# Side-chain substitutions in a minibinder for a winged helix-turn-helix regulator

The target, a winged helix-turn-helix transcriptional regulator from Pseudomonadota: MSNVRVGDLSCLDAVYDINVFDVNCPANKLVSRIGDKWTLLIIYSLSQGVKRYSQLQDQVHGISPKMLTQTLRRLERDGIIVRTAHPEVPPRVEYRLSSLGVSLVEPLAALCVWAEDHYEELQQRWTT

The starting minibinder, 84 residues long: PSEREITEELKQAAQDISDYIYVYADEDEEKVKTAFGELREMIKKAKETGNEELYEFIRSLLEQLAEYDNEEVSERAKEILAEN

Predicted starting complex, target first:
């Protein structure tokens, strides 16, 4: 199975070999783990730089502490983000994208650009 | 440093402790316990020194923690609020 890279038109020729409806497909598994609103927003926030828990909560408007904590733990377990507890007094806990997490930014940015390009059309349908 | 700068540093320290509690809730009971001990000492000192801005800030952090869906966190926050 070839790796598809967002933003490379030659990748489209290989994409049809991917069966996303197969639950064992890597893309299918990835969507089930990171395909939610909170995960995408957290990855985007961390693409801007290292963040503390409260900075993430402030920027990701509307996320509850329960949802933020659960999402951060899942992303850390999956190797997408890194938690660092600085041994200061009091300790400062920060999050950043891992190298794997950084590699996700481009495909996510492509989705964001697509949404921006089609916003007026989408918005008309969403408000009904 | 000015009194205003010192208060802002202490508010940031209290926020860091609150962040630490959320991060380690359900993971490490001793870290949570220690962090609440630090918040308890900070709010007591804010009250003793008449630092109303810091006192109110720490109370707001504890009120949020008291609503968190974790019994150890919520009960420890409520205990400190009741004491102060």
């Amino acid at each position: 199975m070839s790796n598809v890279r967002v933003g490379d038109l030659s990748c489209l020729d290989a994409v049809y070999d991917i069966n996303v409806f197969d639950v064992n497909c890597p893309a299918n598994k990835l969507v089930s783990r990171i395909g939610d609103k909170w995960t995408l927003l957290i990855i985007y926030s961390l693409s801007q730089g290292v963040k503390r828990y409260s900075q993430l909560q402030d920027q990701v408007h509307g996320i509850s502490p329960k949802m933020l904590t659960q999402t951060l733990r899942r992303l850390e377990r999956d190797g997408i983000i890194v938690r660092t507890a600085h041994p200061e007094v009091p300790p400062r806990v920060e999050y950043r994208l891992s190298s794997l997490g950084v590699s996700l930014v481009e495909p996510l940015a492509a989705l964001c650009v697509w949404a921006e390009d089609h916003y007026e059309e989408l918005q008309q349908r969403w408000t009904t | 440093p000015s009194e205003r700068e010192i208060t802002e540093e202490l508010k940031q320290a209290a926020q860091d402790i609150s962040d630490y509690i959320y991060v380690y809730a359900d993971e490490d009971e001793e870290k949570v316990k220690t962090a609440f001990g630090e918040l308890r000492e900070m709010i007591k000192k804010a009250k003793e020194t008449g630092n109303e801005e810091l006192y109110e800030f720490i109370r707001s952090l504890l009120e949020q923690l008291a609503e968190y869906d974790n019994e150890e966190v919520s009960e420890r926050a409520k205990e400190i609020l009741a004491e102060n």

The site spans target helices (Y53, S54, P65, K66, R73), strands (R83, V93, Y95) and loops (R52, P90, P91). The binder meets it mainly through helix 1, helped by loop residues.

All structures and binding effects here are computed, and none is measured. Each variant is compared with the parent sequence, the best design so far, which changes only when a variant improves on it. Substitutions are always in the binder.

## Helix 1 and its surroundings

Q: Evaluate Q to H at position 12, where the helix 1 glutamine grazes target R52. Is the predicted binder better, worse or equivalent?

A: Worse. H12 keeps no steady target contact. The rigid ring may reach the arginine less easily than a flexible amide does.

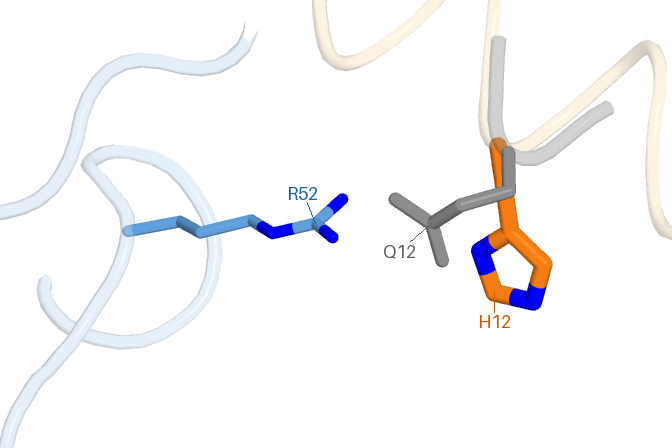
Q to H at position 12 near target R52, with the old side chain gray, the new one orange and target residues blue. In every panel, a dashed line is a polar contact in that particular model; only those that persist from model to model count as bonds in the text.

Q: Y24, in helix 1, lightly touches target R73, R83, A85 and V93. Is any binding penalty predicted from Y to D at position 24?

A: Yes, a large one, and the binder cannot be placed confidently. Despite the nearby arginines, a short acid seems a poor replacement for a ring that may cover this partly nonpolar surface.

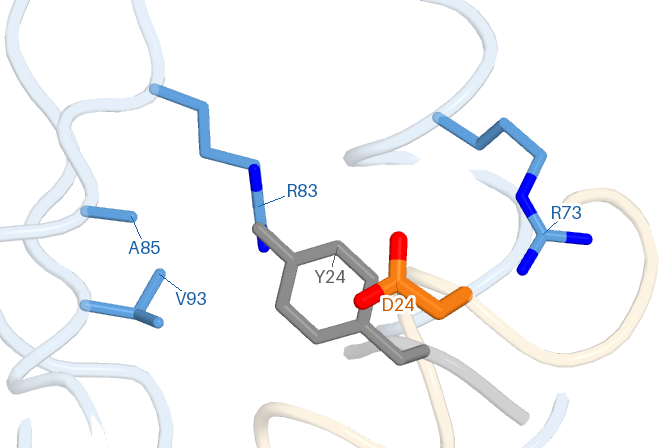
Y to D at position 24, with target R73, R83, A85 and V93.

Q: D19, in helix 1, packs against target Y53 and S54 and hydrogen bonds to the serine, including its backbone. Is D to E at position 19 a good or bad idea for binding?

A: A bad one: predicted binding drops sharply, and no reliable pose emerges. The charge is unchanged, so the extra methylene probably carries the carboxylate out of hydrogen-bonding position.

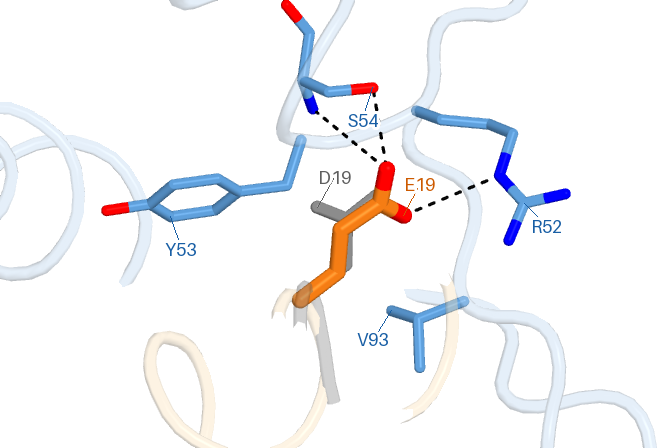
D to E at position 19, with target R52, Y53, S54 and V93.

Q: What is the binding outcome of V to A at position 32, a helix 2 position with no steady target contact?

A: No meaningful predicted shift. A32 also stays clear of the target. Target R73 loses its hydrogen bond to the binder's A25 backbone but gains a salt bridge to binder D26, which may compensate.

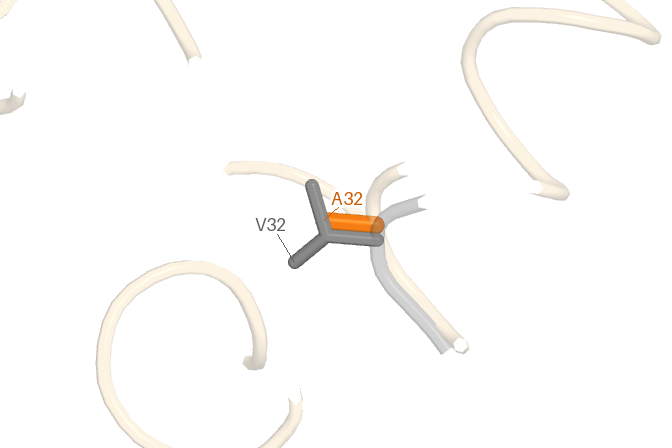
V to A at position 32, with no target residue close enough to draw.

Q: Evaluate Y to A at position 22, where the helix 1 tyrosine rests against target Y53 and P65. Better, worse or equivalent?

A: A worse binder is predicted, and its placement is uncertain. A methyl group presumably cannot fill the space the tyrosine occupies against those target rings.

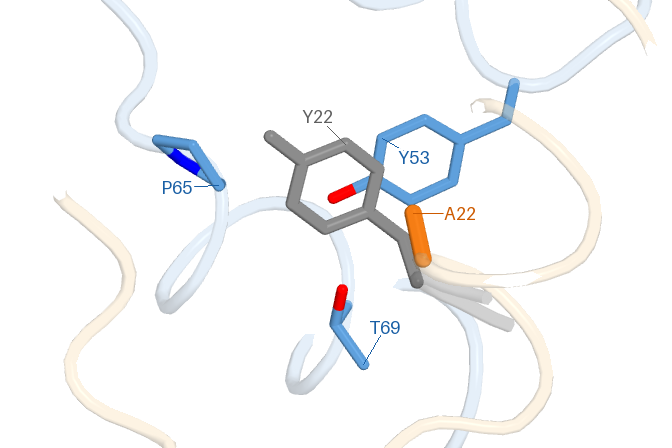
Y to A at position 22, with target Y53, P65 and T69.

Q: D16, in helix 1, forms a salt bridge with target R52. Does D to N at position 16 carry a binding penalty?

A: None; it brings a predicted gain, and the parent sequence now carries N16. The amide only brushes target R52, P91 and R92. These contacts do not explain the gain, though they suggest the salt bridge is dispensable.

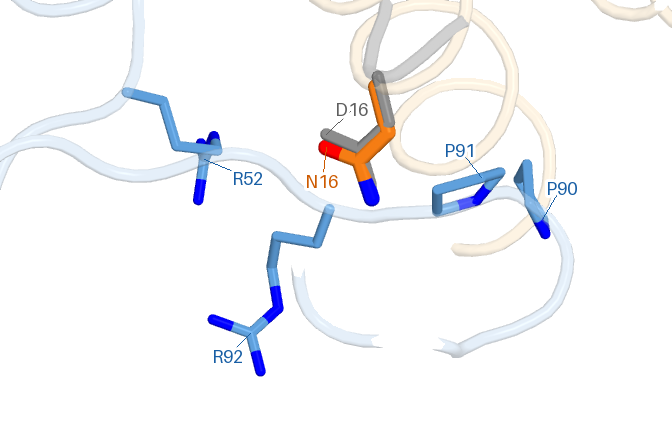
D to N at position 16, with target R52, P90, P91 and R92.

## Contacts around target P65, P90 and R73

Q: The binder's loop residue Y68 packs against target P65 and K66. Does Y to F at position 68 help or hurt?

A: Neither; predicted binding holds steady. F68 keeps the contact with P65 but not K66, so the hydroxyl appears unnecessary. Elsewhere, binder N16 settles against target R92, and binder E27 stops packing against target R73.

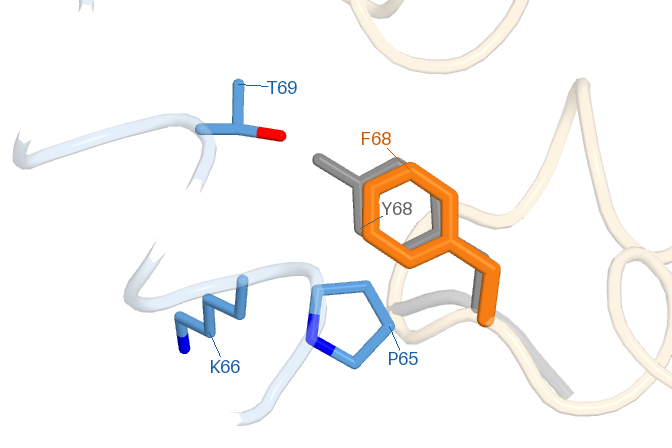
Y to F at position 68, with target P65, K66 and T69.

Q: What comes of A to G at position 13, where the helix 1 alanine leans on target P90?

A: Little change in computed binding. G13 only skims the proline, suggesting that the methyl group contributes little.

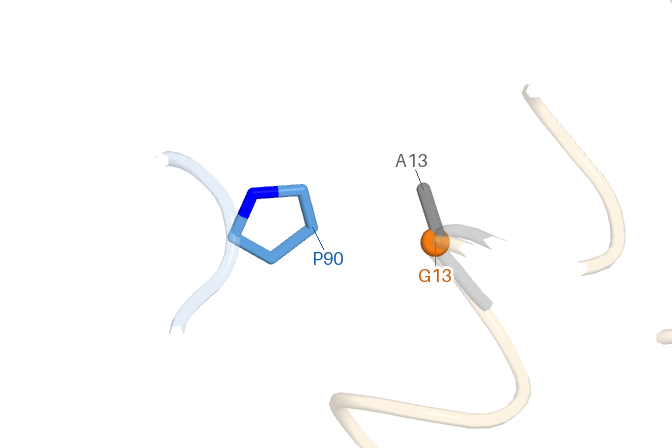
A to G at position 13, beside target P90.

Q: Evaluate Q to N at position 15 together with Y to F at position 22. In helix 1, Q15 packs against target S54, and Y22 against target Y53 and P65. Better, worse or equivalent?

A: Much worse, by prediction. Yet N15 hydrogen bonds to S54, F22 keeps the ring contacts, and binder N16 gains a hydrogen bond to target R52. The contacts do not account for the loss, and neither substitution can be blamed alone.

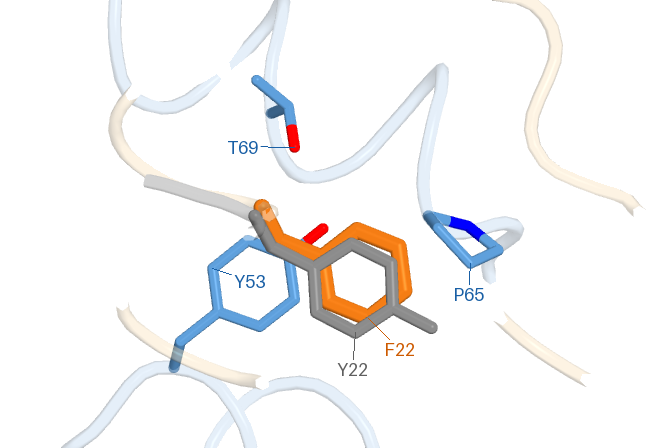
Y to F at position 22, with target Y53, P65 and T69.

Q: Is there any binding penalty from A to P at position 13, replacing the alanine that touches target P90?

A: None is predicted, and no bonus either. P13 still packs against P90, while binder N16 packs against target R92. Proline often disturbs helices, but this position seems tolerant.

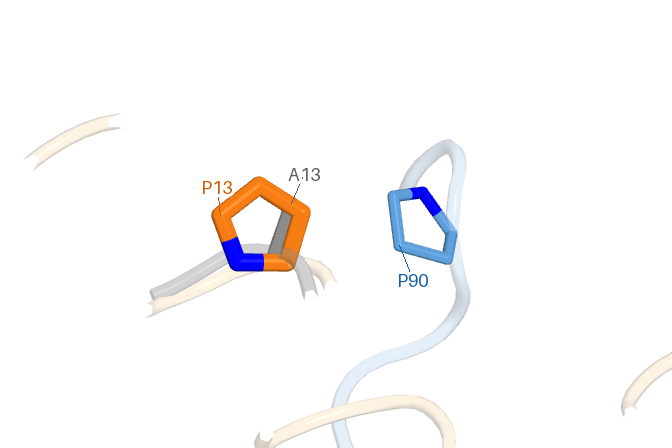
A to P at position 13, beside target P90.

Q: The binder's loop residue A25 hydrogen bonds through its backbone to target R73. Is A to L at position 25 a good or bad idea?

A: Neither, as modelled affinity stays level. L25 keeps the bond, as expected for a contact that does not use the side chain. Binder D69 stops packing against target K66 at no evident cost.

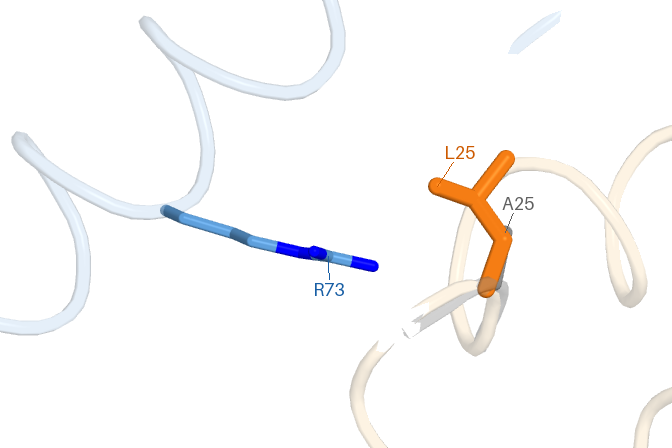
A to L at position 25, beside target R73.

## Across the binder's helices and connecting loop

Q: What is the binding outcome of E to Y at position 38, where the helix 2 glutamate has no steady target contact?

A: A predicted improvement, and Y38 joins the parent sequence. Its ring packs against target V89, P90 and P91, a nonpolar loop that likely suits an aromatic face better than a carboxylate. Binder N16 also packs against target R92, while binder E27 loses its packing against target R73 but keeps its salt bridges.

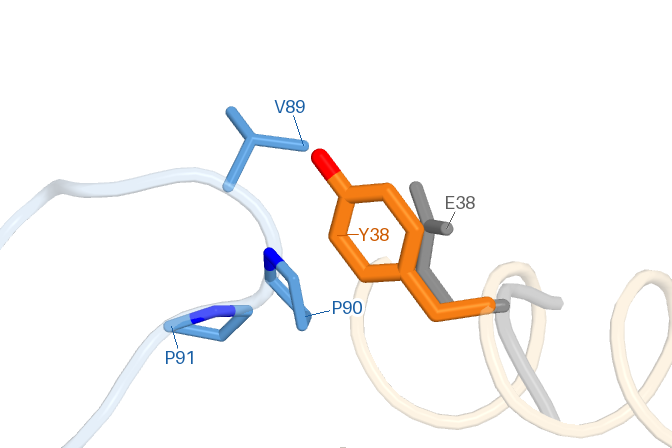
E to Y at position 38, with target V89, P90 and P91.

Q: Evaluate E to L at position 27, where the loop glutamate forms salt bridges with target R73 and R83. Better, worse or equivalent?

A: A far worse binder is predicted. L27 packs against R73 but cannot pair with either charge, the likely cause. Binder Y24 gains a hydrogen bond to R83, while binder V23 loses its packing with target Y53, and binder Y38 with target P91.

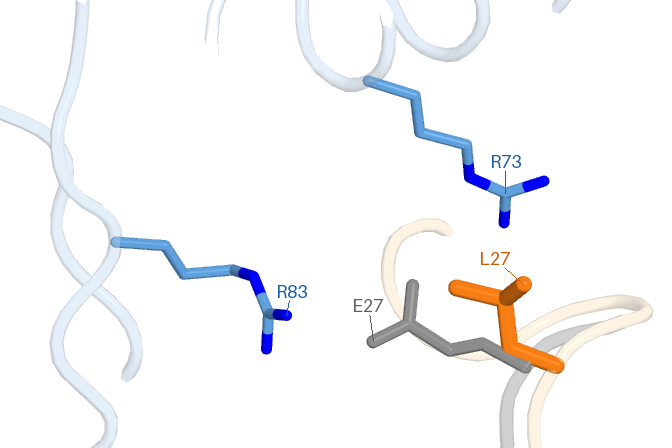
E to L at position 27, with target R73 and R83.

Q: E63, in helix 3, makes no lasting target contact. Any binding penalty from E to Q at position 63?

A: No penalty and no bonus is computed. Q63 makes no steady contact either, so this charge probably matters little.

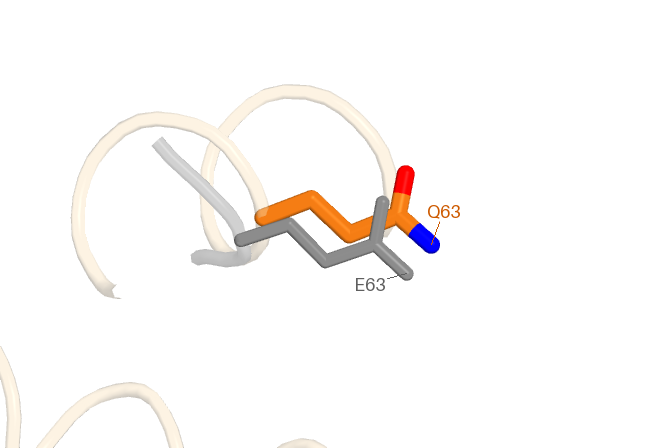
E to Q at position 63, with no target residue close enough to draw.

Q: I17, in helix 1, packs against target P90, while E56, in helix 3, has no steady target contact. Does I to V at position 17 with E to Q at position 56 help or hurt?

A: It helps: predicted affinity rises, and both substitutions enter the parent sequence. V17 still packs against P90, and Q56 remains off the interface. The contacts reveal no reason, and the credit cannot be divided.

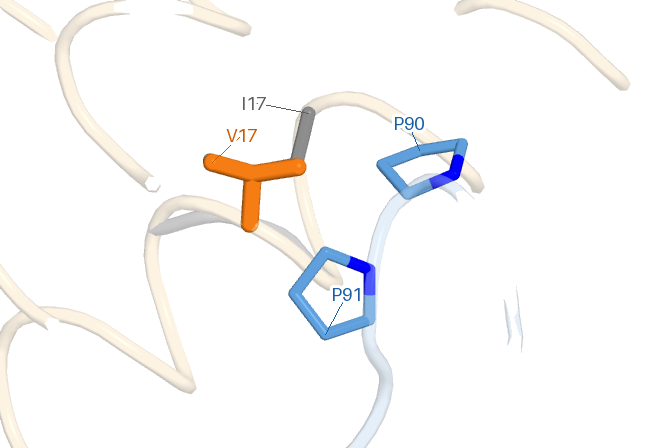
I to V at position 17, with target P90 and P91.

## The polar and aromatic face of the site

Q: What is the outcome of D to Y at position 19, replacing the aspartate that packs against target Y53 and S54 and hydrogen bonds to S54?

A: A large reduction in predicted binding, with no dependable pose. Since glutamate also fares badly, this spot probably needs a short side chain with precisely placed hydrogen-bond acceptors.

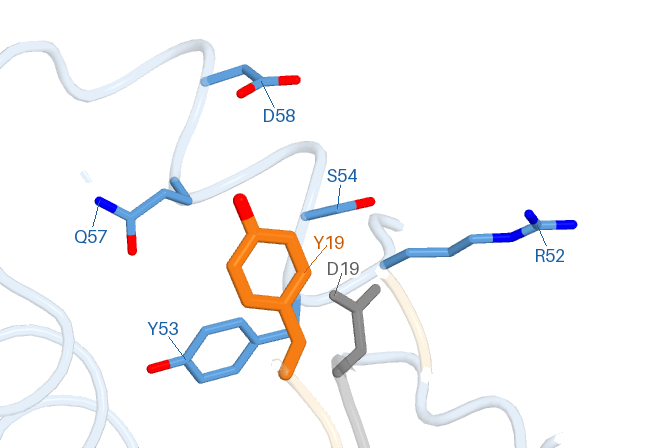
D to Y at position 19, with target R52, Y53, S54, Q57 and D58.

Q: Evaluate E to R at position 27, the binder's salt-bridge partner for target R73 and R83. Better, worse or equivalent?

A: Far worse in the prediction. R27 packs against R73 and forms a salt bridge with target E76, but puts positive charge close to both arginines. Binder Y24 gains a hydrogen bond to R83 as binder V23 loses its packing there. Together with the leucine variant, this points to a need for negative charge.

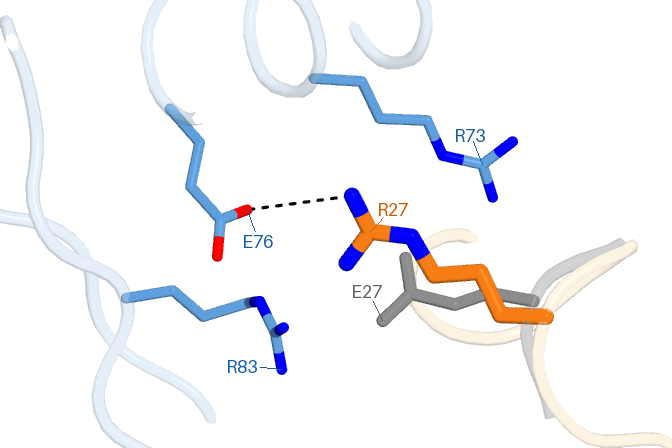
E to R at position 27, with target R73, E76 and R83.

Q: Any binding penalty from Y to L at position 22, where the tyrosine lies against target Y53 and P65?

A: Yes, a penalty is predicted. L22 packs against Y53 and makes a backbone hydrogen bond to target T69, but misses P65. Binder N16 also loses the hydrogen bond it now makes to target R52 in the parent sequence. Like alanine, leucine may cover too little of this patch.

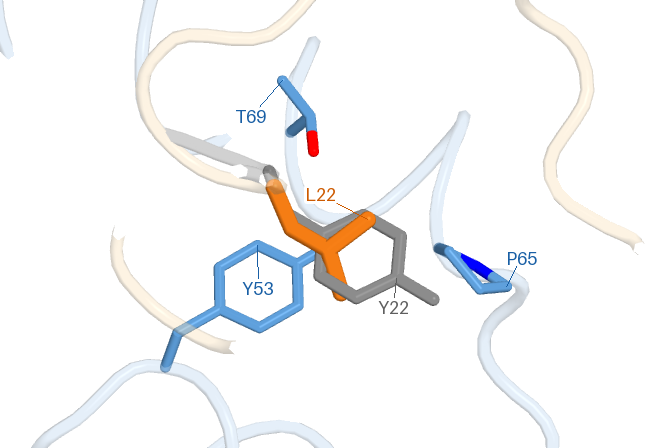
Y to L at position 22, with target Y53, P65 and T69.

Q: N16 hydrogen bonds to target R52 and packs against target R92. Is N to D at position 16, a return to the starting residue, a good or bad idea?

A: Neither; predicted binding is about the same, so N16 stays. D16 restores the salt bridge with R52 and keeps the packing against R92. The earlier advantage of asparagine may therefore depend on the surrounding sequence.

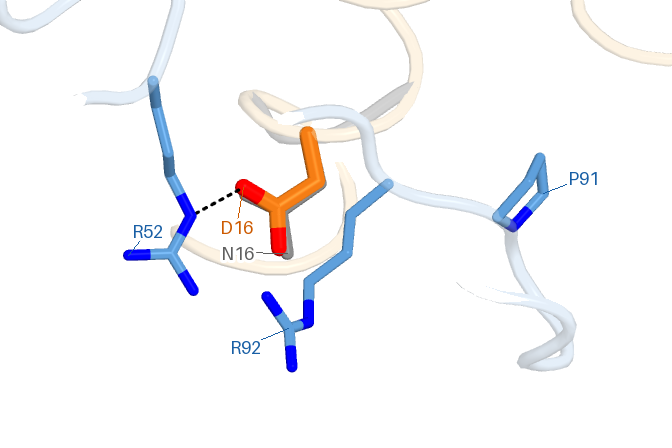
N to D at position 16, with target R52, P91 and R92.

## What the target wants

The best design carries D to N at position 16, I to V at position 17, E to Y at position 38 and E to Q at position 56. It is predicted to bind far better than the start, with a confidently modelled interface.

Its sequence: PSEREITEELKQAAQNVSDYIYVYADEDEEKVKTAFGYLREMIKKAKETGNEELYQFIRSLLEQLAEYDNEEVSERAKEILAEN

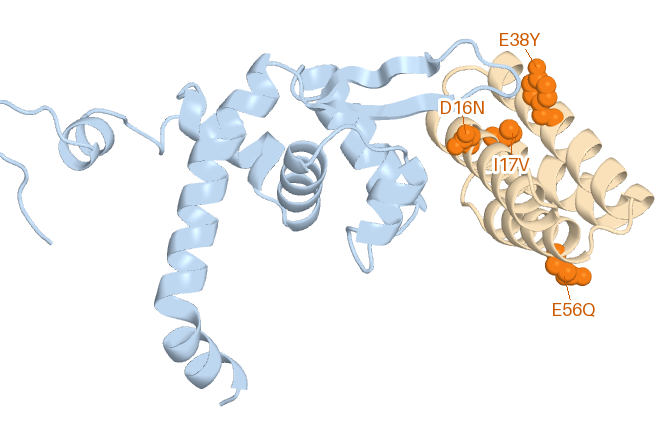
The final complex, with the target pale blue, the binder pale orange and side chains that differ from the start as orange spheres.

The predictions favor a binder whose helix 1 holds a short aspartate at position 19 against target S54, with tyrosines at position 22, against target Y53 and P65, and position 24, against target R83. Binder Y20 and V23 supply further packing around target V93, though neither is varied here. Position 27 favors an acid facing target R73 and R83, and position 38 favors tyrosine on the target's V89 to P91 loop, beside which binder V17 and M42 touch P90.

Near target R52, glutamine is preferred to histidine at position 12, while position 16 accepts asparagine or aspartate in the final background. Positions 13, 25, 32, 63 and 68 tolerate the substitutions tried.

The predictions argue against lengthening residue 19, replacing the rings at 22 or 24 with smaller nonaromatic side chains, putting a nonpolar or positive residue at 27, and combining N15 with F22.